Interviewer: One phenylalanine, on a strand of Elongin-B, sits at the centre of the site for this 94-residue minibinder.

The target sequence is: MDVFLMIRRHKTTTIFMDAKESSTVFELKCIVEGIIKRQPEEQRLYKDDQLLNDGKTLGECGFTSQTARPQTPATVGLAFRADDTVEALLIEPFSSPRSFQM

The starting design is: DNEPTIILYGKGPATLKIYEERKKILIEILRDLGYEVLSAEIKEEPGSSPRASLEIRFRSKKTGKEFSLIVTGSDRIFRDRLEEVKKLLKEENQ

Structure prediction before any mutation:
């Protein structure tokens, strides 16, 4: 069964795609690797702020054809391991300035 | 790199005629939403997997922020997701 997803990384990337409910989280990461060129090991996928386990199917994570429908795609959060590092630095007072480009 | 990107990733092929039609539709929508189109290119990827994509770069007239929109694959994802793309771009323009 197909599930319809909006994979969204805070501030940068939004991917609309479909996948099989029987696909694993790891398999989804492999497809995403083909799109954004980041290895599955760098990716963290979330549902409602819960980190998803690579070995579980999308259906086991709660993404079903009944809830991830074409008209109302389900949201999958995406972060990278580097995002955690960058966010930690941004929370502390600046001691290492960075360049920002908009 | 830092430019927000929206990707409509569809399975299956689409003709160059369909990509031209998508380009026209998206340019009209972007302009209606208050964006300036900077480029709109249909590319074919040479190599092991001949695949076409449409990439539109655009800028908000209100904020000056630049974006990319990439569309690839069958018409289903484009037709089904267009309203969500519009919503995201309206929110970016406030």
């Amino acid at each position: 069964m197909d599930v319809f997803l909006m994979i969204r990384r805070h501030k940068t990337t939004t991917i609309f795609m479909d996948a099989k409910e029987s696909s694993t989280v790891f398999e989804l990461k492999c497809i995403v690797e083909g799109i954004i060129k980041r290895q599955p090991e760098e990716q963290r996928l979330y549902k409602d702020d819960q980190l998803l386990n690579d070995g579980k199917t999308l259906g086991e994570c709660g993404f079903t054809s009944q809830t991830a429908r074409p008209q109302t795609p389900a949201t999958v959060g995406l972060a990278f391991r580097a995002d955690d590092t960058v966010e930690a630095l941004l929370i502390e007072p600046f001691s290492s300035p960075r360049s920002f480009q908009m | 790199d830092n430019e927000p990107t929206i990707i409509l990733y569809g399975k299956g092929p689409a003709t160059l005629k369909i990509y031209e039609e998508r380009k026209k539709i998206l340019i009209e929508i972007l302009r209606d939403l208050g964006y300036e189109v900077l480029s709109a290119e249909i590319k074919e990827e040479p190599g092991s997997s001949p695949r076409a994509s449409l990439e539109i770069r655009f800028r908000s007239k209100k904020t000056g922020k630049e974006f990319s929109l990439i569309v690839t694959g069958s018409d289903r994802i484009f037709r089904d997701r267009l309203e969500e793309v519009k919503k995201l771009l309206k929110e970016e323009n406030q």

How do they meet?

Designer: The binder's first strand pairs with the target's through backbone hydrogen bonds, and several binder side chains surround that phenylalanine, Phe16. All structures and binding effects here are computed, not measured.

Interviewer: Call the best design so far the parent sequence. Is I7P a downgrade from it?

Designer: Yes, a large predicted downgrade. Binder Ile7 hydrogen-bonds to the backbone of target Thr14 and Phe16 and rests against Ile15 and Ile35. Proline keeps none of this, and the binder docks differently, probably because proline lacks the amide hydrogen needed for strand pairing.

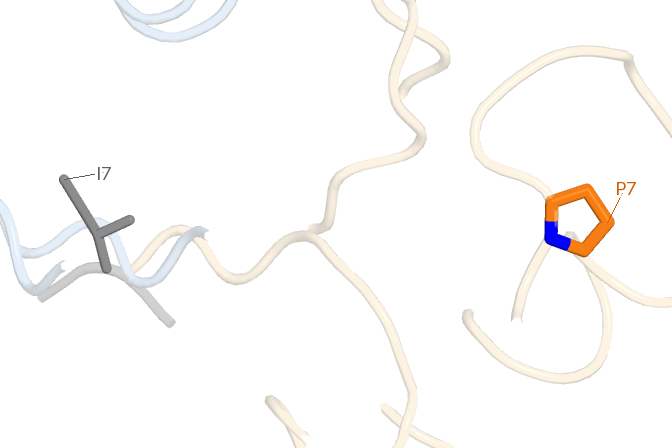
I7P, old side chain gray and new orange, with no target residue (blue in close-ups) near enough to draw. In every panel, a dashed line is a polar contact in that particular model; the text counts only contacts that most of the models share.

Interviewer: Does the I6D design bind less or more avidly?

Designer: Far less avidly, as modelled. Binder Ile6 lies against target Phe16, whereas aspartate makes no lasting contact and the pose changes. A charge probably suits that aromatic surface poorly.

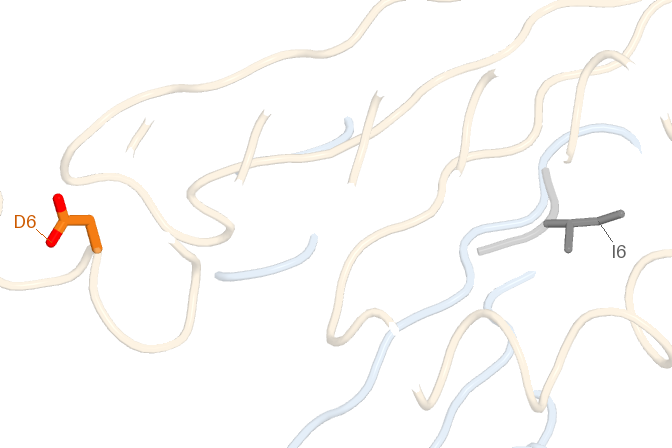
I6D, with the old binder overlaid on the new pose and no target residue close enough to show.

Interviewer: Would binding be better or worse after R81D?

Designer: Neither, it is predicted to be similar. Arg81, in the binder's second helix, contacts target Phe16 and hydrogen-bonds to the Pro70 backbone. Aspartate only grazes both, the pose shifts, and binder Ile77 leaves Phe16, so those contacts seem dispensable here. The parent keeps arginine.

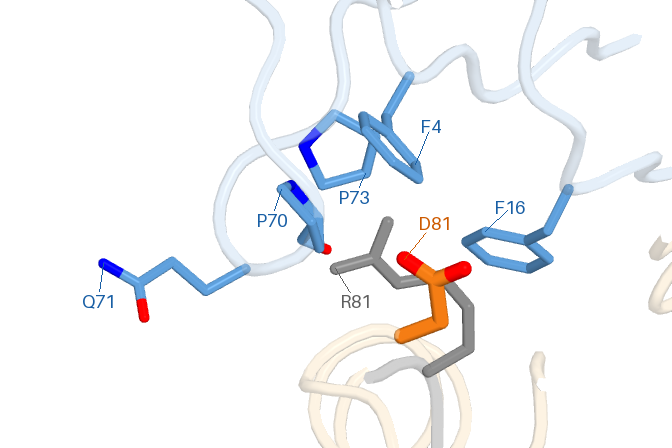
R81D beside target Phe4, Phe16 and Pro70.

Interviewer: Do I6L, R76Y and R81V together hold the target more firmly?

Designer: No, far less firmly in the prediction. In the parent, Ile6 and Arg81 meet target Phe16, and loop residue Arg76 meets target Phe4. The new design cannot be placed reliably, and no single mutation can be blamed.

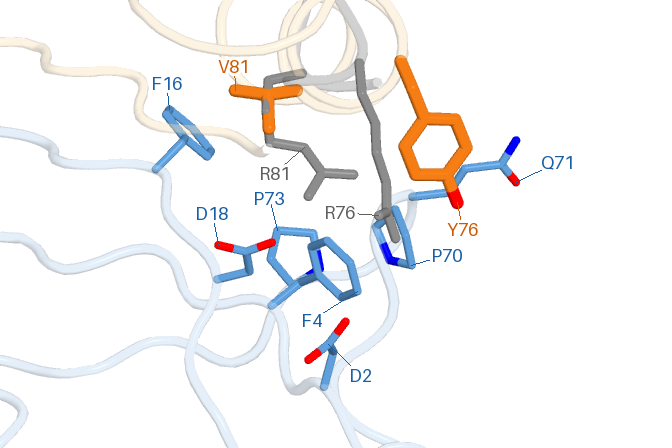
R81V and R76Y near target Phe4, Phe16 and Pro70.

Interviewer: Is a design with L8A, K11Q and R76E worth synthesizing for tighter binding?

Designer: No, it is expected to bind far worse. Binder Leu8 covers target Phe16, binder Lys11 brushes target Asp18, and Arg76 leans on target Phe4. Shrinking the leucine or altering either charge could matter, but the new pose is uncertain.

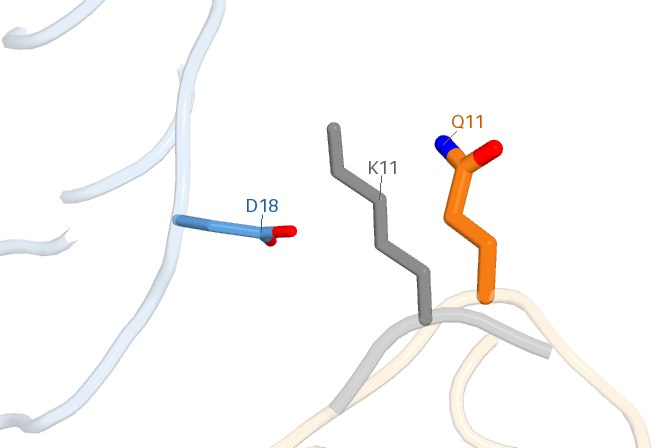
K11Q overlaid on the parent's pose, near target Asp18.

Interviewer: Should L8R alone count as a downgrade?

Designer: Yes, a large one by prediction. Leucine's contact with target Phe16 gives way to no dependable binding mode, suggesting that this strand position needs a nonpolar side chain.

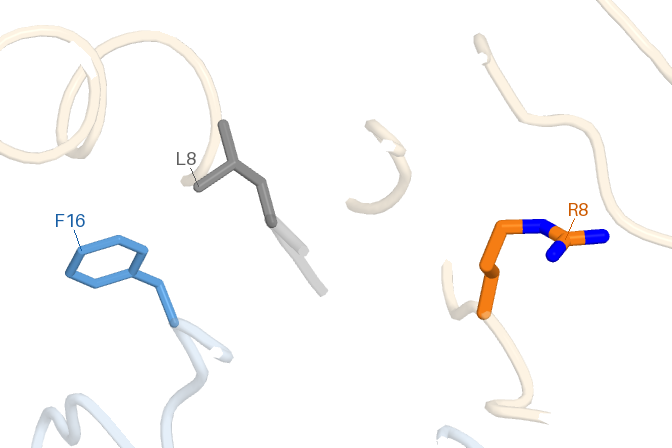
L8R overlaid on the parent's pose, beside target Phe16.

Interviewer: Does D80L make binding less or more avid?

Designer: More avid, as computed. Asp80, in the binder's second helix, has no stable target contact, while leucine reaches target Phe4 and Pro70. Binder Ile77 also gains Phe4. Covering this hydrophobic patch probably explains the gain, and D80L joins the parent sequence.

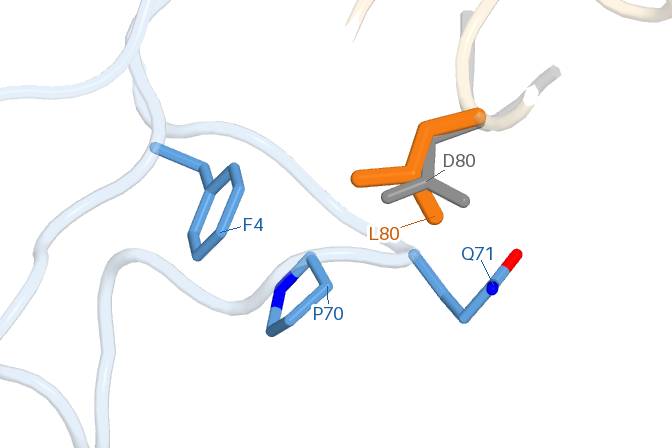
D80L with target Phe4, Pro70 and Gln71.

Interviewer: Is binding better or worse after P4I, I7L and F67S?

Designer: Far worse, the prediction says. Binder position 4 still skims target Lys11 and Thr12, Leu7 keeps isoleucine's partners, and position 67 stays off the interface. A salt bridge from binder Lys11 to target Asp18 disappears, but the contacts hardly explain such a drop.

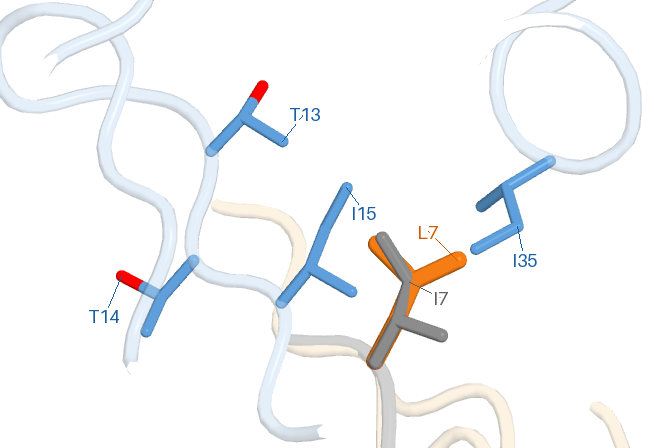
I7L among target Thr14, Ile15 and Ile35.

Interviewer: Do K65R, R81H and L89D leave the target more firmly bound?

Designer: No, far less firmly, as modelled. Of these binder residues, only Arg81 contacts the target in the parent, at Phe16, Pro70 and Pro73. Aspartate at 89 might destabilize the binder's helix, but without a trustworthy pose the cause stays open.

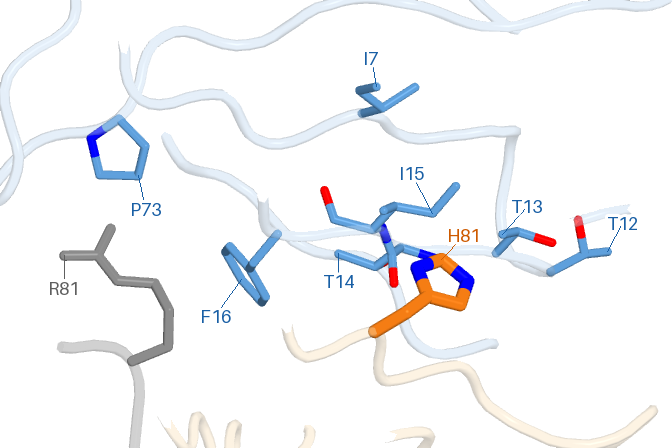
R81H overlaid on the parent's pose, with target Thr14, Phe16 and Pro73.

Interviewer: Is the combination of Y9Q, E84F and L89W worth making?

Designer: No, predicted binding is far weaker. Binder Tyr9 pairs with the backbone of target Phe16 and nestles against Met17, Ile31 and Ile35. Binder Glu84 touches Phe16, while Leu89 has no regular target partner. The new placement is unresolved, and the three effects cannot be separated.

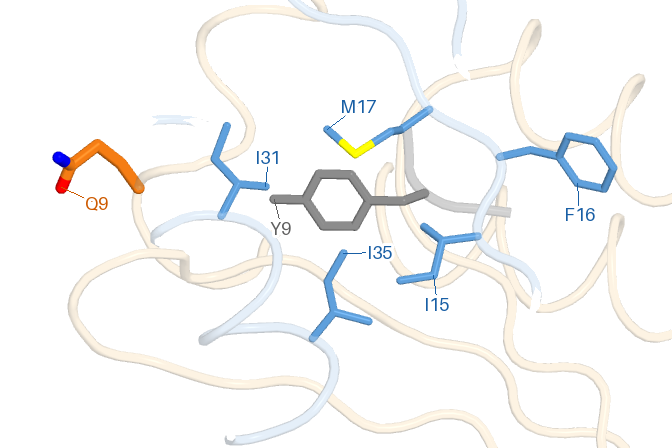
Y9Q overlaid on the parent's pose, near target Met17, Ile31 and Ile35.

Interviewer: Is I7L by itself a downgrade?

Designer: Yes, a large computed one. Leucine keeps the backbone bonds and still meets target Ile15 and Ile35, but binder Tyr9 loses target Ile31 and the bridge to target Asp18 breaks. Isoleucine's beta-branched shape may support the strand better. This mutation could suffice to explain the earlier triple containing it.

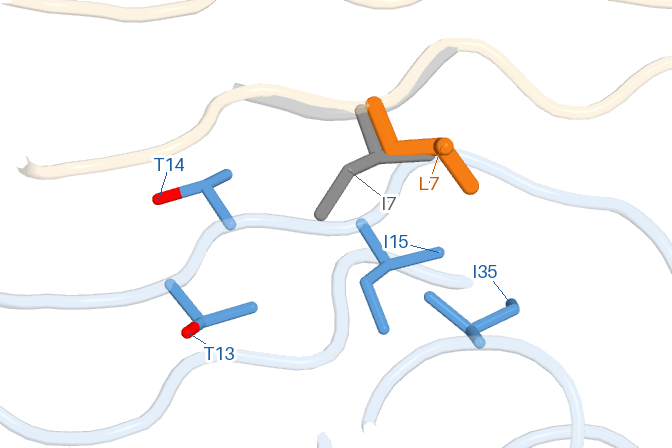
I7L alone, with target Thr14, Ile15 and Ile35.

Interviewer: With I77F, R81M and L89Y, is binding less or more avid?

Designer: Far less avid, by prediction. The parent's Ile77 sits among target Phe4, Phe16, Met17 and Asp18, Arg81 also meets Phe16, and Leu89 lies outside the interface. Extra bulk might crowd the site, but no reliable pose emerges to confirm that.

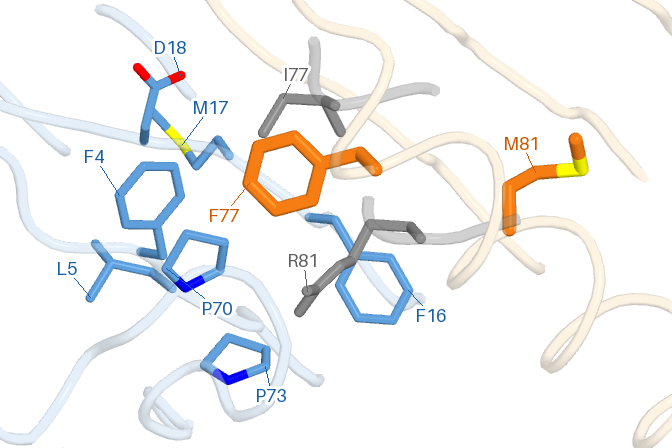
I77F and R81M near target Phe4, Phe16 and Met17.

Interviewer: Would the current parent bind better or worse with I7P?

Designer: Far worse again, as modelled. Ile7's backbone bonds and its contacts with target Ile15 and Ile35 vanish, and the binder sits differently. Leu80 apparently cannot compensate for disrupted strand pairing.

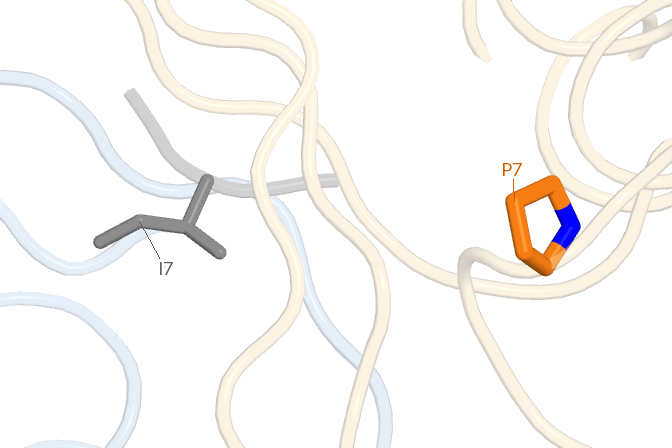
I7P, with the old binder overlaid on the new pose and no target residue within drawing range.

Interviewer: Does Y9Q alone hold the target more firmly?

Designer: No, less firmly in the prediction. Glutamine preserves the backbone bond to target Phe16 and contacts with Met17 and Ile35, but misses Ile31. Binder Glu84 also loses Phe16. A polar amide probably covers this hydrophobic patch less well than a ring.

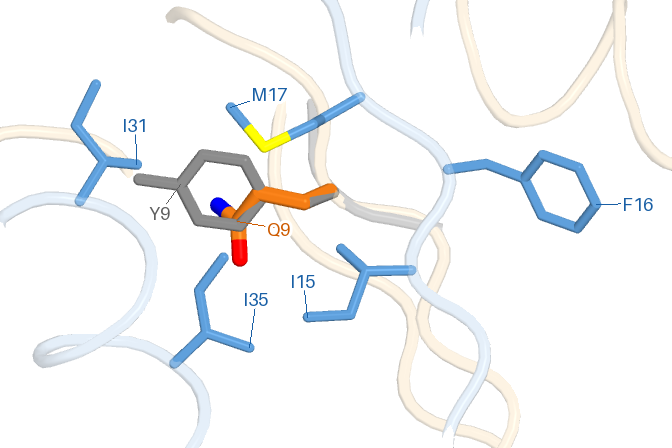
Y9Q with target Phe16, Met17, Ile31 and Ile35.

Interviewer: Is Y9L worth synthesizing?

Designer: No, it is expected to bind worse. Leucine keeps the backbone bond and target Met17 and Ile35, and adds Ile15, yet it too misses Ile31. Tyrosine's reach seems to matter beyond hydrophobicity alone.

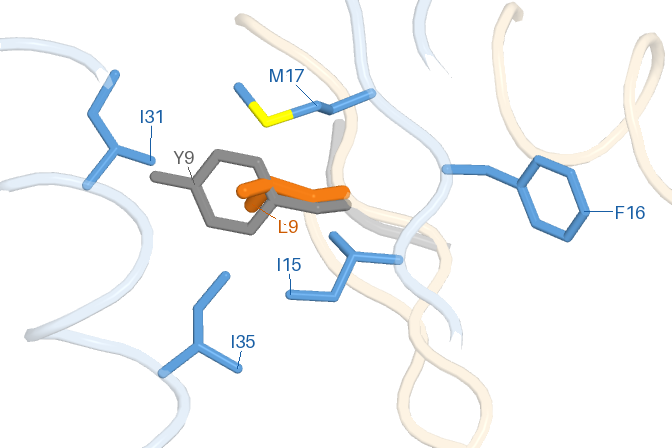
Y9L with target Ile15, Met17, Ile31 and Ile35.

Interviewer: Is E92Y a downgrade?

Designer: No, a predicted upgrade, and it enters the parent sequence. Glu92, late in the binder's second helix, has no persistent target contact, and tyrosine only brushes target Arg8, Lys11 and Thr14. The gain may be indirect, since the pose shifts and binder Leu88 reaches target Thr14. The bridge to target Asp18 is lost here too, so it seems inessential.

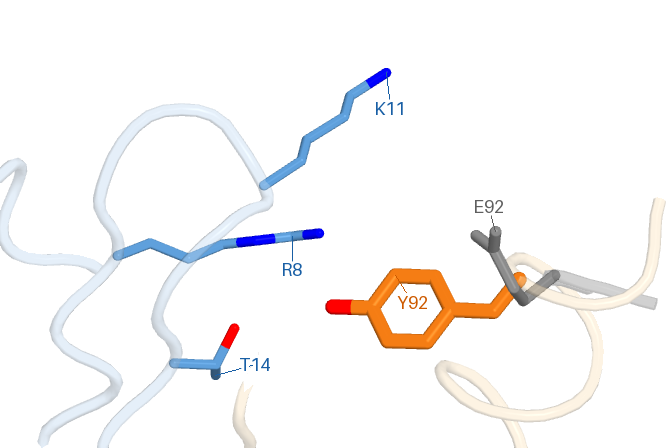
E92Y near target Arg8, Lys11 and Thr14, with the old binder overlaid on the new pose.

Interviewer: Do I77V, E84A and V85L make binding less or more avid?

Designer: More avid, as computed, and all three are kept. Binder Val77 retains target Phe4 and trades Phe16, Met17 and Asp18 for Pro70. Ala84 keeps target Phe16 and adds Pro73, while position 85 still only grazes Phe16. Binder Glu83 gains target Gln71, and Glu91 forms a salt bridge with target Arg8. Meanwhile binder Pro4 leaves target Thr12, and Arg76 and Leu80 leave target Phe4. Smaller side chains may let the helix settle closer, but no mutation can be credited alone.

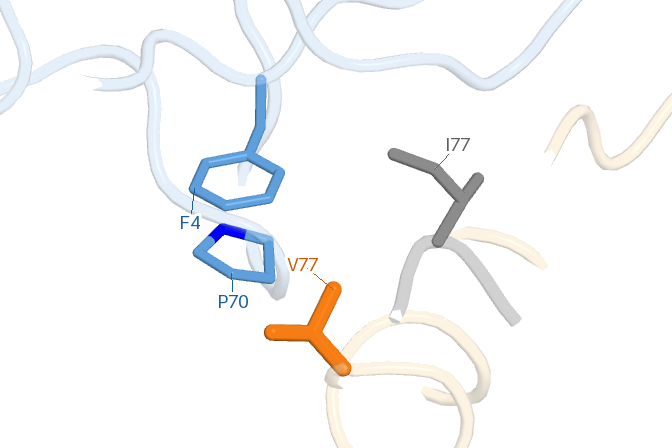
I77V beside target Phe4 and Pro70, with the old binder overlaid on the new pose.

Interviewer: Which design ranks highest overall?

Designer: The one carrying I77V, D80L, E84A, V85L and E92Y. Its interface is confidently modelled, and it is predicted to bind far better than the start.

Its sequence is: DNEPTIILYGKGPATLKIYEERKKILIEILRDLGYEVLSAEIKEEPGSSPRASLEIRFRSKKTGKEFSLIVTGSDRVFRLRLEALKKLLKEYNQ

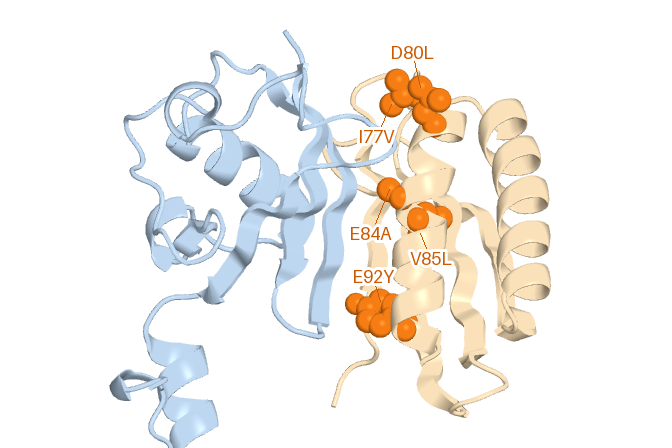
The final complex, target pale blue and binder pale orange, with side chains that differ from the start as orange spheres.

Interviewer: What does this target want from a binder?

Designer: The predictions favor a strand whose positions 5, 7 and 9 pair with the backbone of target Thr12, Thr14 and Phe16. On one face, isoleucine at 7 fits target Ile15 and Ile35, and tyrosine at 9 reaches Ile31. On the other, nonpolar Ile6 and Leu8 enclose target Phe16 together with the helix's Ala84 and Leu88.

They also favor leucine at binder position 80 against target Pro70, tyrosine at 92, and Val77, Ala84 and Leu85 as a set. At the rim, binder Arg76 and Glu91 pair with the opposite charges of target Asp2 and Arg8. They argue against proline or even leucine at 7, charges at 6 or 8, and shorter replacements for the tyrosine at 9.